The target was endoribonuclease YbeY from Desulfovibrionaceae.

Target sequence: MTCDISIVNETRLDPRFPFSRHELGDLMNILLDSLGLEGCSLVIKLVADQEIARLNKEFMGCVGPTNVLSFPVADEPELGVRQEGEGPVFLGELALSVDAVGREASLYGQPPVLHLARLLAHGTLHLAGYDHGDSMYDMTDAAVDRVQLEYAVVE

Starting minibinder sequence: SPRIYLPEDDPYVRAFRRFVRRESGNDDFDVVGTRSGDDLFFNVIIRNFDFEANQPLPPGQWDVHYFVLEDGEFILITYKEWQELLRQQ

All structures and effects on binding were computed, with each outcome judged from a predicted interface rather than measured.

## Mutant 1: D63S

With D63S in place, the binder was predicted to bind far more weakly than the starting design, which remained the working design. Asp63, on the binder's third strand, had rested against target Ser20 and Arg21 and hydrogen-bonded to the Arg21 backbone. The serine mutant could not be placed reliably, perhaps because a short, neutral side chain could not replace that carboxylate.

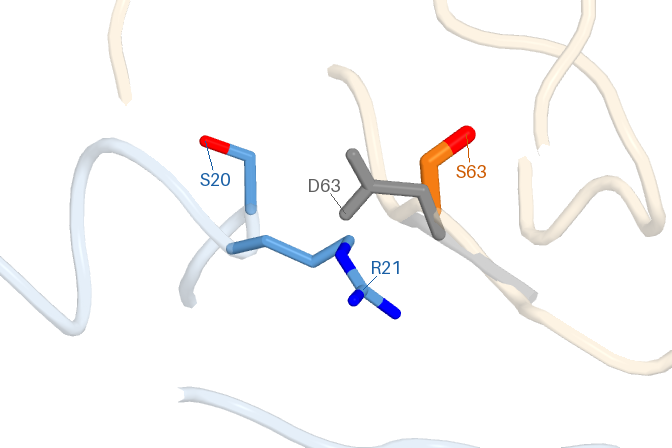
D63S laid onto the earlier pose, with the old side chain gray, the new one orange, and target Ser20 and Arg21 blue. Here and below, any dashes link polar atoms that lie close in one sampled model; some don't hold up in repeat predictions, and the text doesn't count them.

## Mutant 2: D30E

For the D30E mutant, modelled binding was far worse, and the edit was dropped. Asp30, on the binder's first strand, had formed a salt bridge with target Arg12. Glutamate kept the charge but gave no dependable binding arrangement, suggesting that its extra methylene was poorly tolerated.

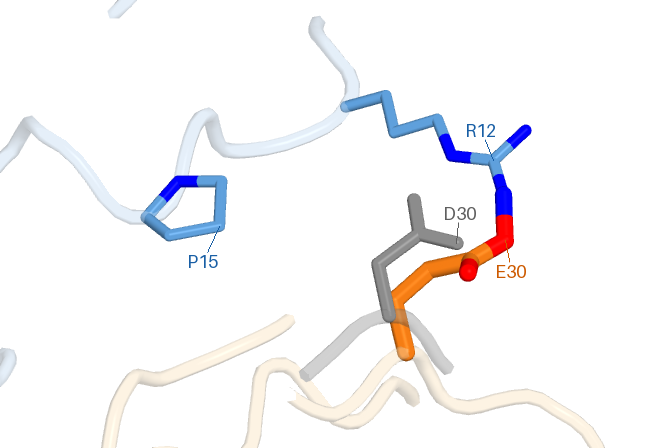
D30E beside target Arg12 and Pro15.

## Mutant 3: I45A

Relative to the working design, I45A was predicted to strongly favor complex formation, and it was carried forward. On the binder's second strand, alanine touched target Leu13 and Pro15 just as isoleucine had. Binder Trp62 now also reached Leu13, and binder Tyr79 gained packing and a hydrogen bond with target Glu155. The smaller side chain may have let the surfaces settle together while keeping the contact nonpolar.

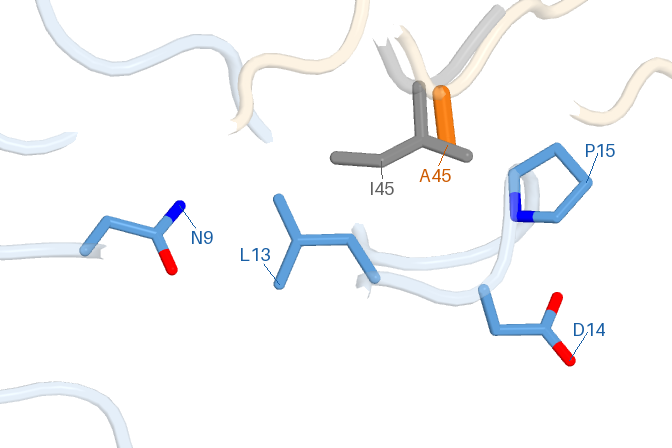
I45A among target Asn9, Leu13, Asp14 and Pro15.

## Mutant 4: E52R

Against the working design, E52R roughly tied on predicted affinity and was not kept. Glu52, in a binder loop, had leaned on target His22, and arginine added a hydrogen bond to that contact. Binder Tyr79 and Gln83 lost hydrogen bonds to target Glu155, possibly offsetting the gain.

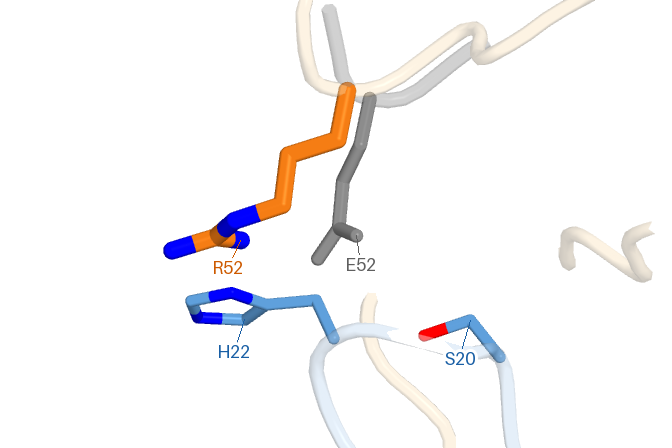
E52R near target Ser20 and His22.

## Mutant 5: D63L

With D63L in place, the binder fell far short of the working design in predicted binding, so Asp63 stayed. Leucine made no lasting contact where aspartate had held target Ser20 and Arg21, and the hydrogen bond from binder Gln61 to Arg21 also disappeared. Although similar to aspartate in shape, a leucine side chain cannot hydrogen-bond to the target backbone, which probably mattered.

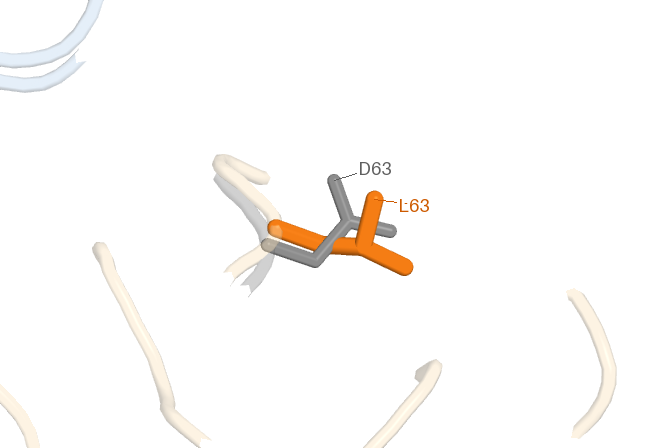
D63L with the old binder laid onto the new pose and no target residue near enough to draw.

## Mutant 6: D63T

For the D63T mutant, computed binding was much weaker, and the edit was set aside. Threonine did not maintain the contacts with target Ser20 and Arg21, and the binder sat differently on the target. Taken with serine and leucine, this suggested that neither a hydroxyl nor nonpolar bulk could stand in for aspartate.

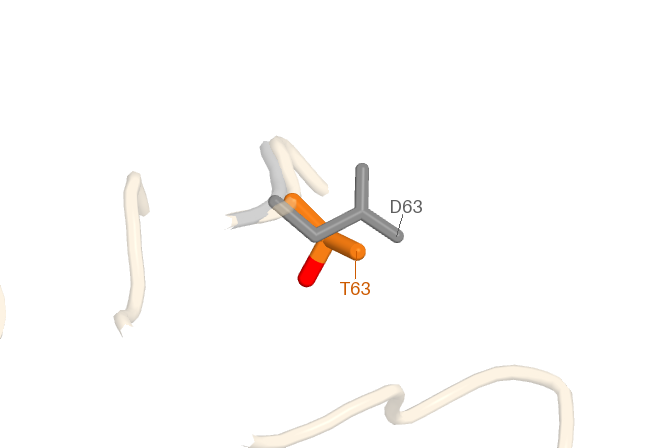
D63T with the old binder laid onto the new pose and no target residue within drawing range.

## Mutant 7: R3Y+W62K

Relative to the working design, R3Y+W62K was predicted to strongly disfavor complex formation, and neither edit was kept. Tyrosine at binder loop position 3 gave up a salt bridge to target Glu155. On the third strand, binder Trp62 had paired backbones with target Asn9 and covered Thr11, Arg12 and Leu13; lysine instead met target Ile7 and the Thr11 backbone. New salt bridges to target Arg21 did not compensate, and either edit could have caused the loss.

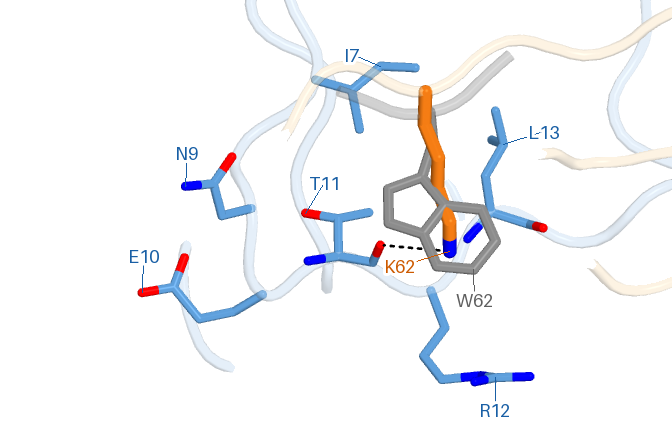
W62K with target Ile7 and Asn9 through Leu13.

## Mutant 8: Y66R+Q83L

Against the working design, Y66R+Q83L won on predicted affinity, and both edits were carried forward. On the binder's third strand, Arg66 kept tyrosine's hydrogen bond to the target Pro18 backbone but lost its packing there and its bond to the Phe17 backbone. In the second helix, binder Leu83 gave up glutamine's bonds to the backbone of target Val154 and Glu155, while binder Lys80 gained contact with target Glu150. These changes, mostly losses, did not explain the improvement.

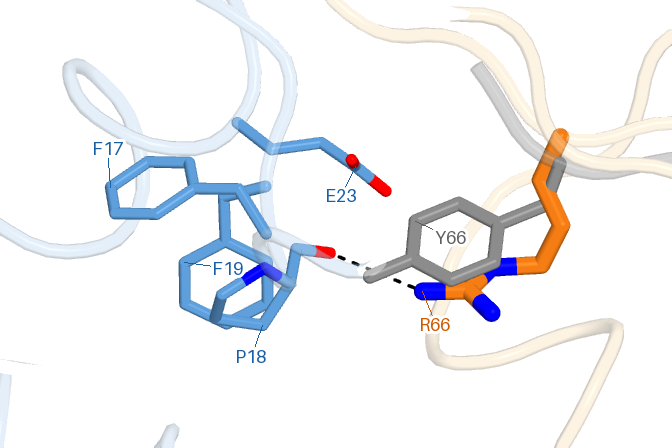
Y66R beside target Phe17, Pro18, Phe19 and Glu23.

## Mutant 9: Q61Y

With Q61Y in place, the binder was predicted to roughly match the working design, which stayed unchanged. Gln61, in a binder loop, had touched target Asn9 and hydrogen-bonded to Arg21. Tyrosine lay against target Val8 and Glu10 instead, apparently an even trade of a polar bond for packing.

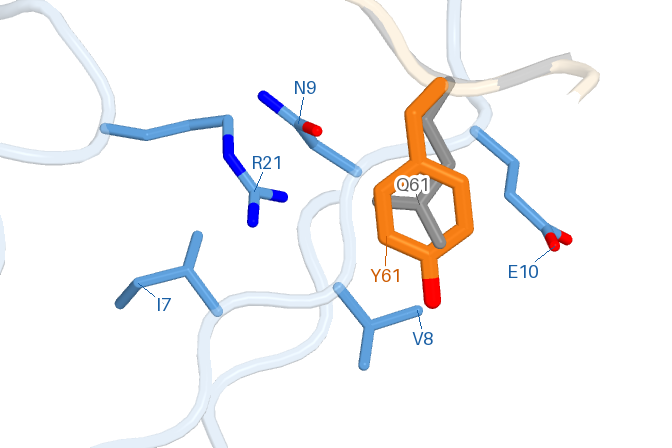
Q61Y with target Ile7 through Glu10 and Arg21.

## Mutant 10: V31L+G60R

For the V31L+G60R mutant, modelled binding was essentially unchanged, and the pair was not adopted. Binder position 31, on the first strand, only grazed target Pro15 with either side chain. Arginine at binder loop position 60 added a salt bridge to target Glu10, but such pairs often barely repay the cost of shedding water, which may have applied here.

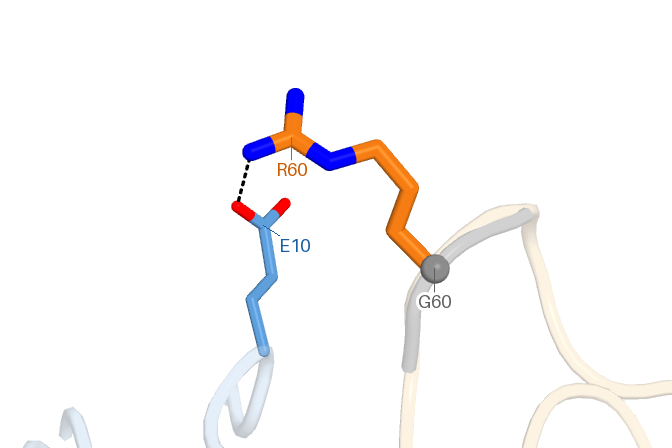
G60R beside target Glu10.

## Mutant 11: D30S+W62Y

Relative to the working design, D30S+W62Y was computed to disfavor complex formation and was dropped. Target Arg12 lost its salt bridges to both binder Asp30 and Asp28. Binder Tyr62 touched target Asn9 and Leu13 but lacked tryptophan's backbone pairing and its coverage of Glu10 through Arg12. Both edits thinned the contacts around the same target loop, so their effects could not be separated.

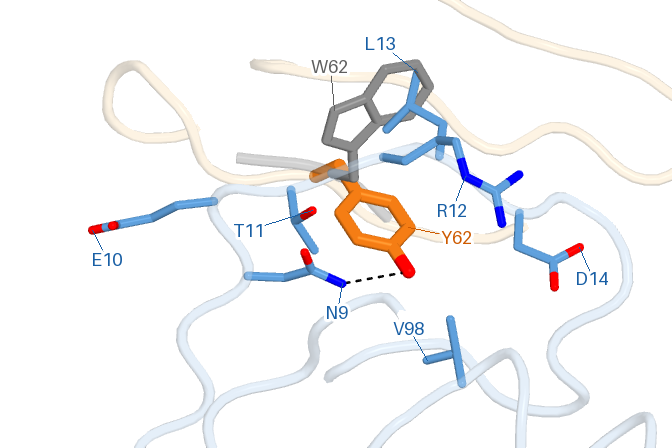
W62Y with target Asn9 through Asp14 and Val98.

## Mutant 12: R66S

Against the working design, R66S came out about level on predicted affinity, and Arg66 was retained. Serine replaced the hydrogen bond to the target Pro18 backbone with simple packing, and binder Asn43 and Val64 also came into contact with that proline. A long, positive side chain therefore seemed unnecessary here.

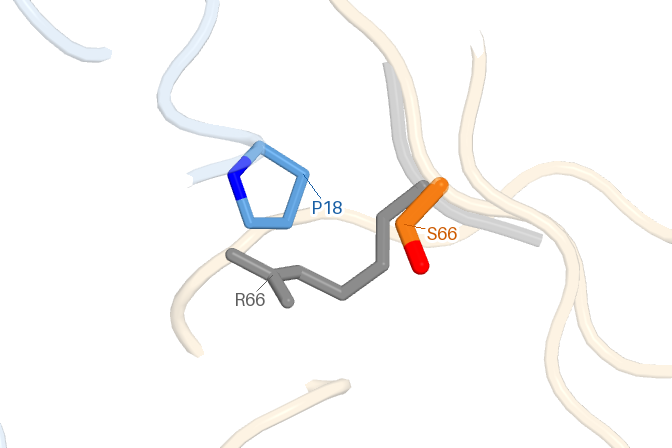
R66S beside target Pro18.

## Mutant 13: F29E+V44F

With F29E+V44F in place, the binder was predicted to underperform the working design, and both edits were discarded. Binder Phe29 had only brushed target Arg12, and glutamate found no regular partner; binder position 44 remained marginal to target Pro15. Neighboring binder Asn43, however, lost its hydrogen bond to the Pro15 backbone. The new charge or bulk may have disturbed the first two strands and acted indirectly.

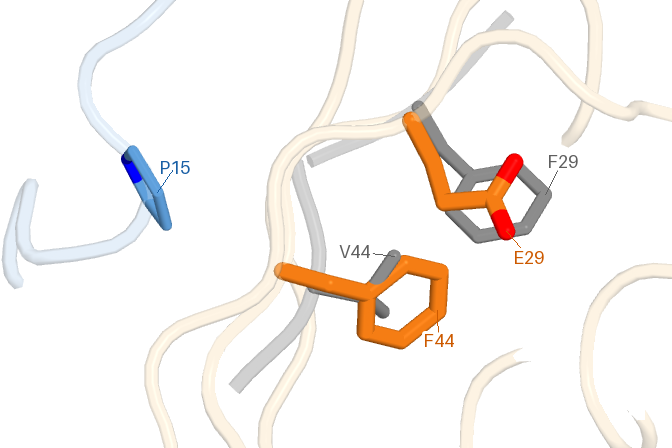
V44F and F29E with target Pro15.

## Mutant 14: Y79Q

For the Y79Q mutant, computed binding was about the same, so Tyr79 stayed. From the binder's second helix, glutamine preserved the packing against target Phe19, Val113 and Tyr151 and also reached Pro18. The hydrogen bond from its backbone to target Glu23 persisted. This largely nonpolar patch did not appear to require an aromatic ring.

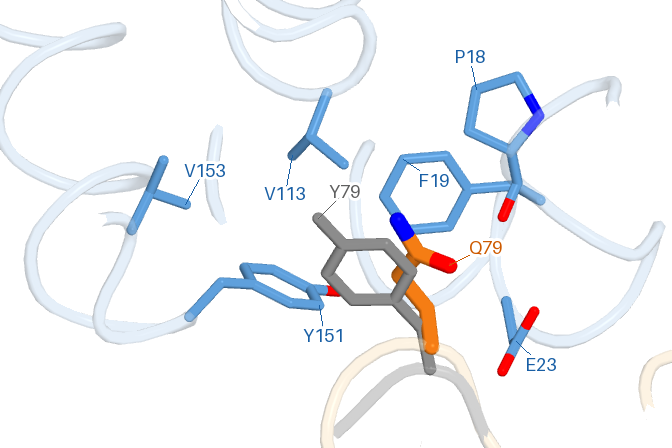
Y79Q among target Pro18, Phe19, Glu23, Val113, Tyr151 and Val153.

## Mutant 15: V31T+E52R

Relative to the working design, V31T+E52R was predicted to leave complex formation largely unaffected and was not kept. Binder Thr31, like valine, scarcely met target Pro15. Binder Arg52 removed a negative charge near target Glu23 and traded a hydrogen bond with target Ser20 for one with His22. As with E52R alone, reversing the charge brought no evident benefit.

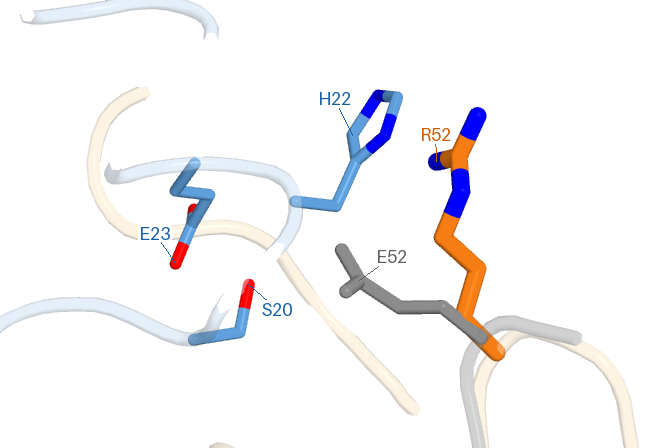
E52R near target Ser20, His22 and Glu23.

## Mutant 16: L83Q

Against the working design, L83Q won on predicted affinity and was carried forward. Leucine had only skimmed target Tyr151 and Ala152, whereas the restored glutamine hydrogen-bonded to the backbone of target Val154 and Glu155. Binder Arg3 and Tyr79 also re-engaged Glu155. An amide probably suited this exposed backbone better than a hydrocarbon did, and the result pointed to Y66R as the source of the gain in mutant 8.

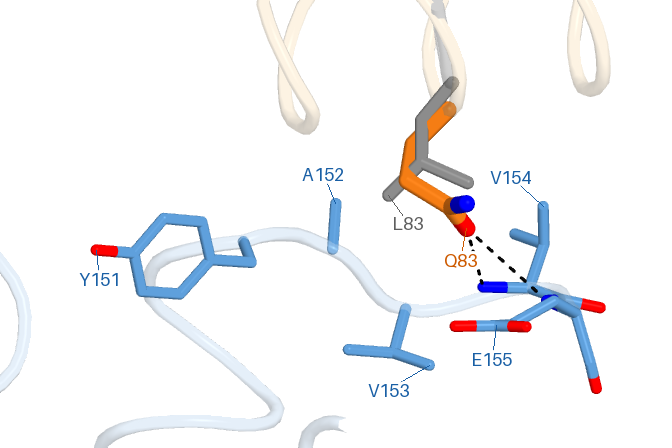
L83Q alongside target Tyr151 through Glu155.

## Mutant 17: Q61S+Y79F

With Q61S+Y79F in place, the binder roughly equalled the working design in predicted binding, and neither edit was adopted. Binder Ser61 lost glutamine's hydrogen bonds to target Asn9 and Arg21. Binder Phe79, lacking the hydroxyl, let go of target Glu155 but stayed against Phe19, Val113 and Tyr151. The lost polar contacts seemed dispensable, at least in this combination.

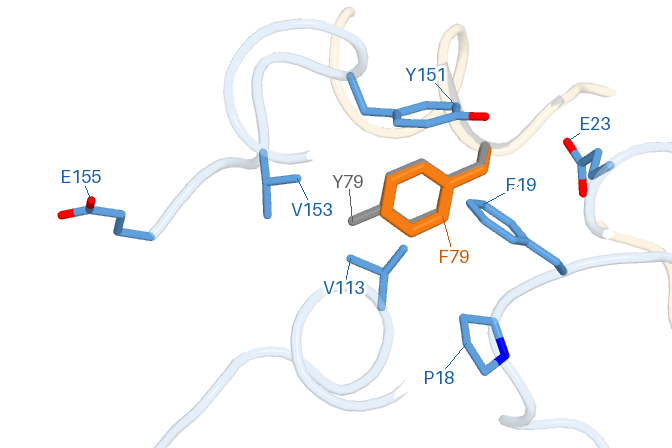
Y79F among target Phe19, Glu23, Val113, Tyr151 and Glu155.

## Mutant 18: V32A+D63Y

For the V32A+D63Y mutant, modelled binding was worse, and the working design stood. On the first strand, binder Ala32 kept contact with target Pro15 and added Arg16. Binder Tyr63 still touched target Arg21 but lost Ser20 and the hydrogen bond to the Arg21 backbone, while binder Glu52 and Leu57 came away from target His22 and Arg21, respectively. Earlier results made D63Y the likelier cause, though it was not tested alone.

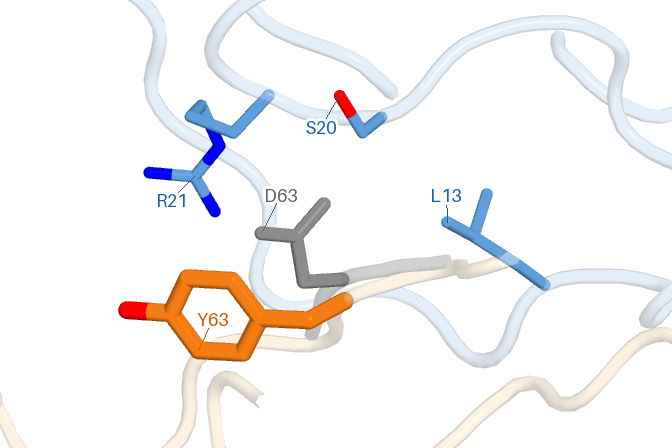
D63Y with target Leu13, Ser20 and Arg21.

## The final design

The best design overall was mutant 16, which differed from the start by I45A+Y66R and was predicted to bind far better, with a confidently modelled interface.

Final sequence: SPRIYLPEDDPYVRAFRRFVRRESGNDDFDVVGTRSGDDLFFNVAIRNFDFEANQPLPPGQWDVHRFVLEDGEFILITYKEWQELLRQQ

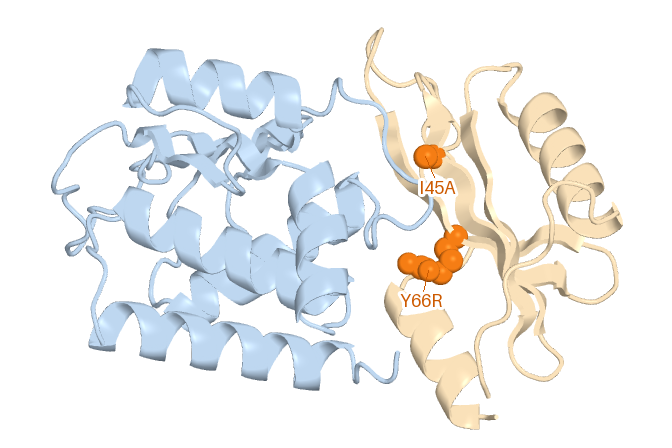
The final complex, with the target pale blue, the binder pale orange and the side chains changed by I45A+Y66R as orange spheres.

## What the target wants from a binder

The predictions favored a binder whose strands followed the target from Asn9 to Arg21 while a helix met its C-terminal end. On the strands, they favored aspartate at binder position 63 for the target Arg21 backbone, aspartate at 30 for target Arg12, and a small alanine at 45 against target Leu13 and Pro15. Tryptophan at 62 also appeared preferable, although it was only replaced alongside other edits. At 66, arginine did better than tyrosine and serine matched arginine, so shedding the ring may have mattered more than adding charge.

On the helix, the predictions favored glutamine over leucine at binder position 83, where it bonded to the target's terminal backbone. Position 79 could cover target Phe19, Val113 and Tyr151 with tyrosine, phenylalanine or glutamine. Elsewhere, binder positions 31, 52, 60 and 61 tolerated the edits tried without benefit, even when a new hydrogen bond or salt bridge formed.

The predictions argued against replacing binder Asp63, lengthening Asp30 or restoring bulk at 45. Less certainly, they disfavored stripping contacts from target Arg12 and adding charge or bulk at binder positions 29 and 44.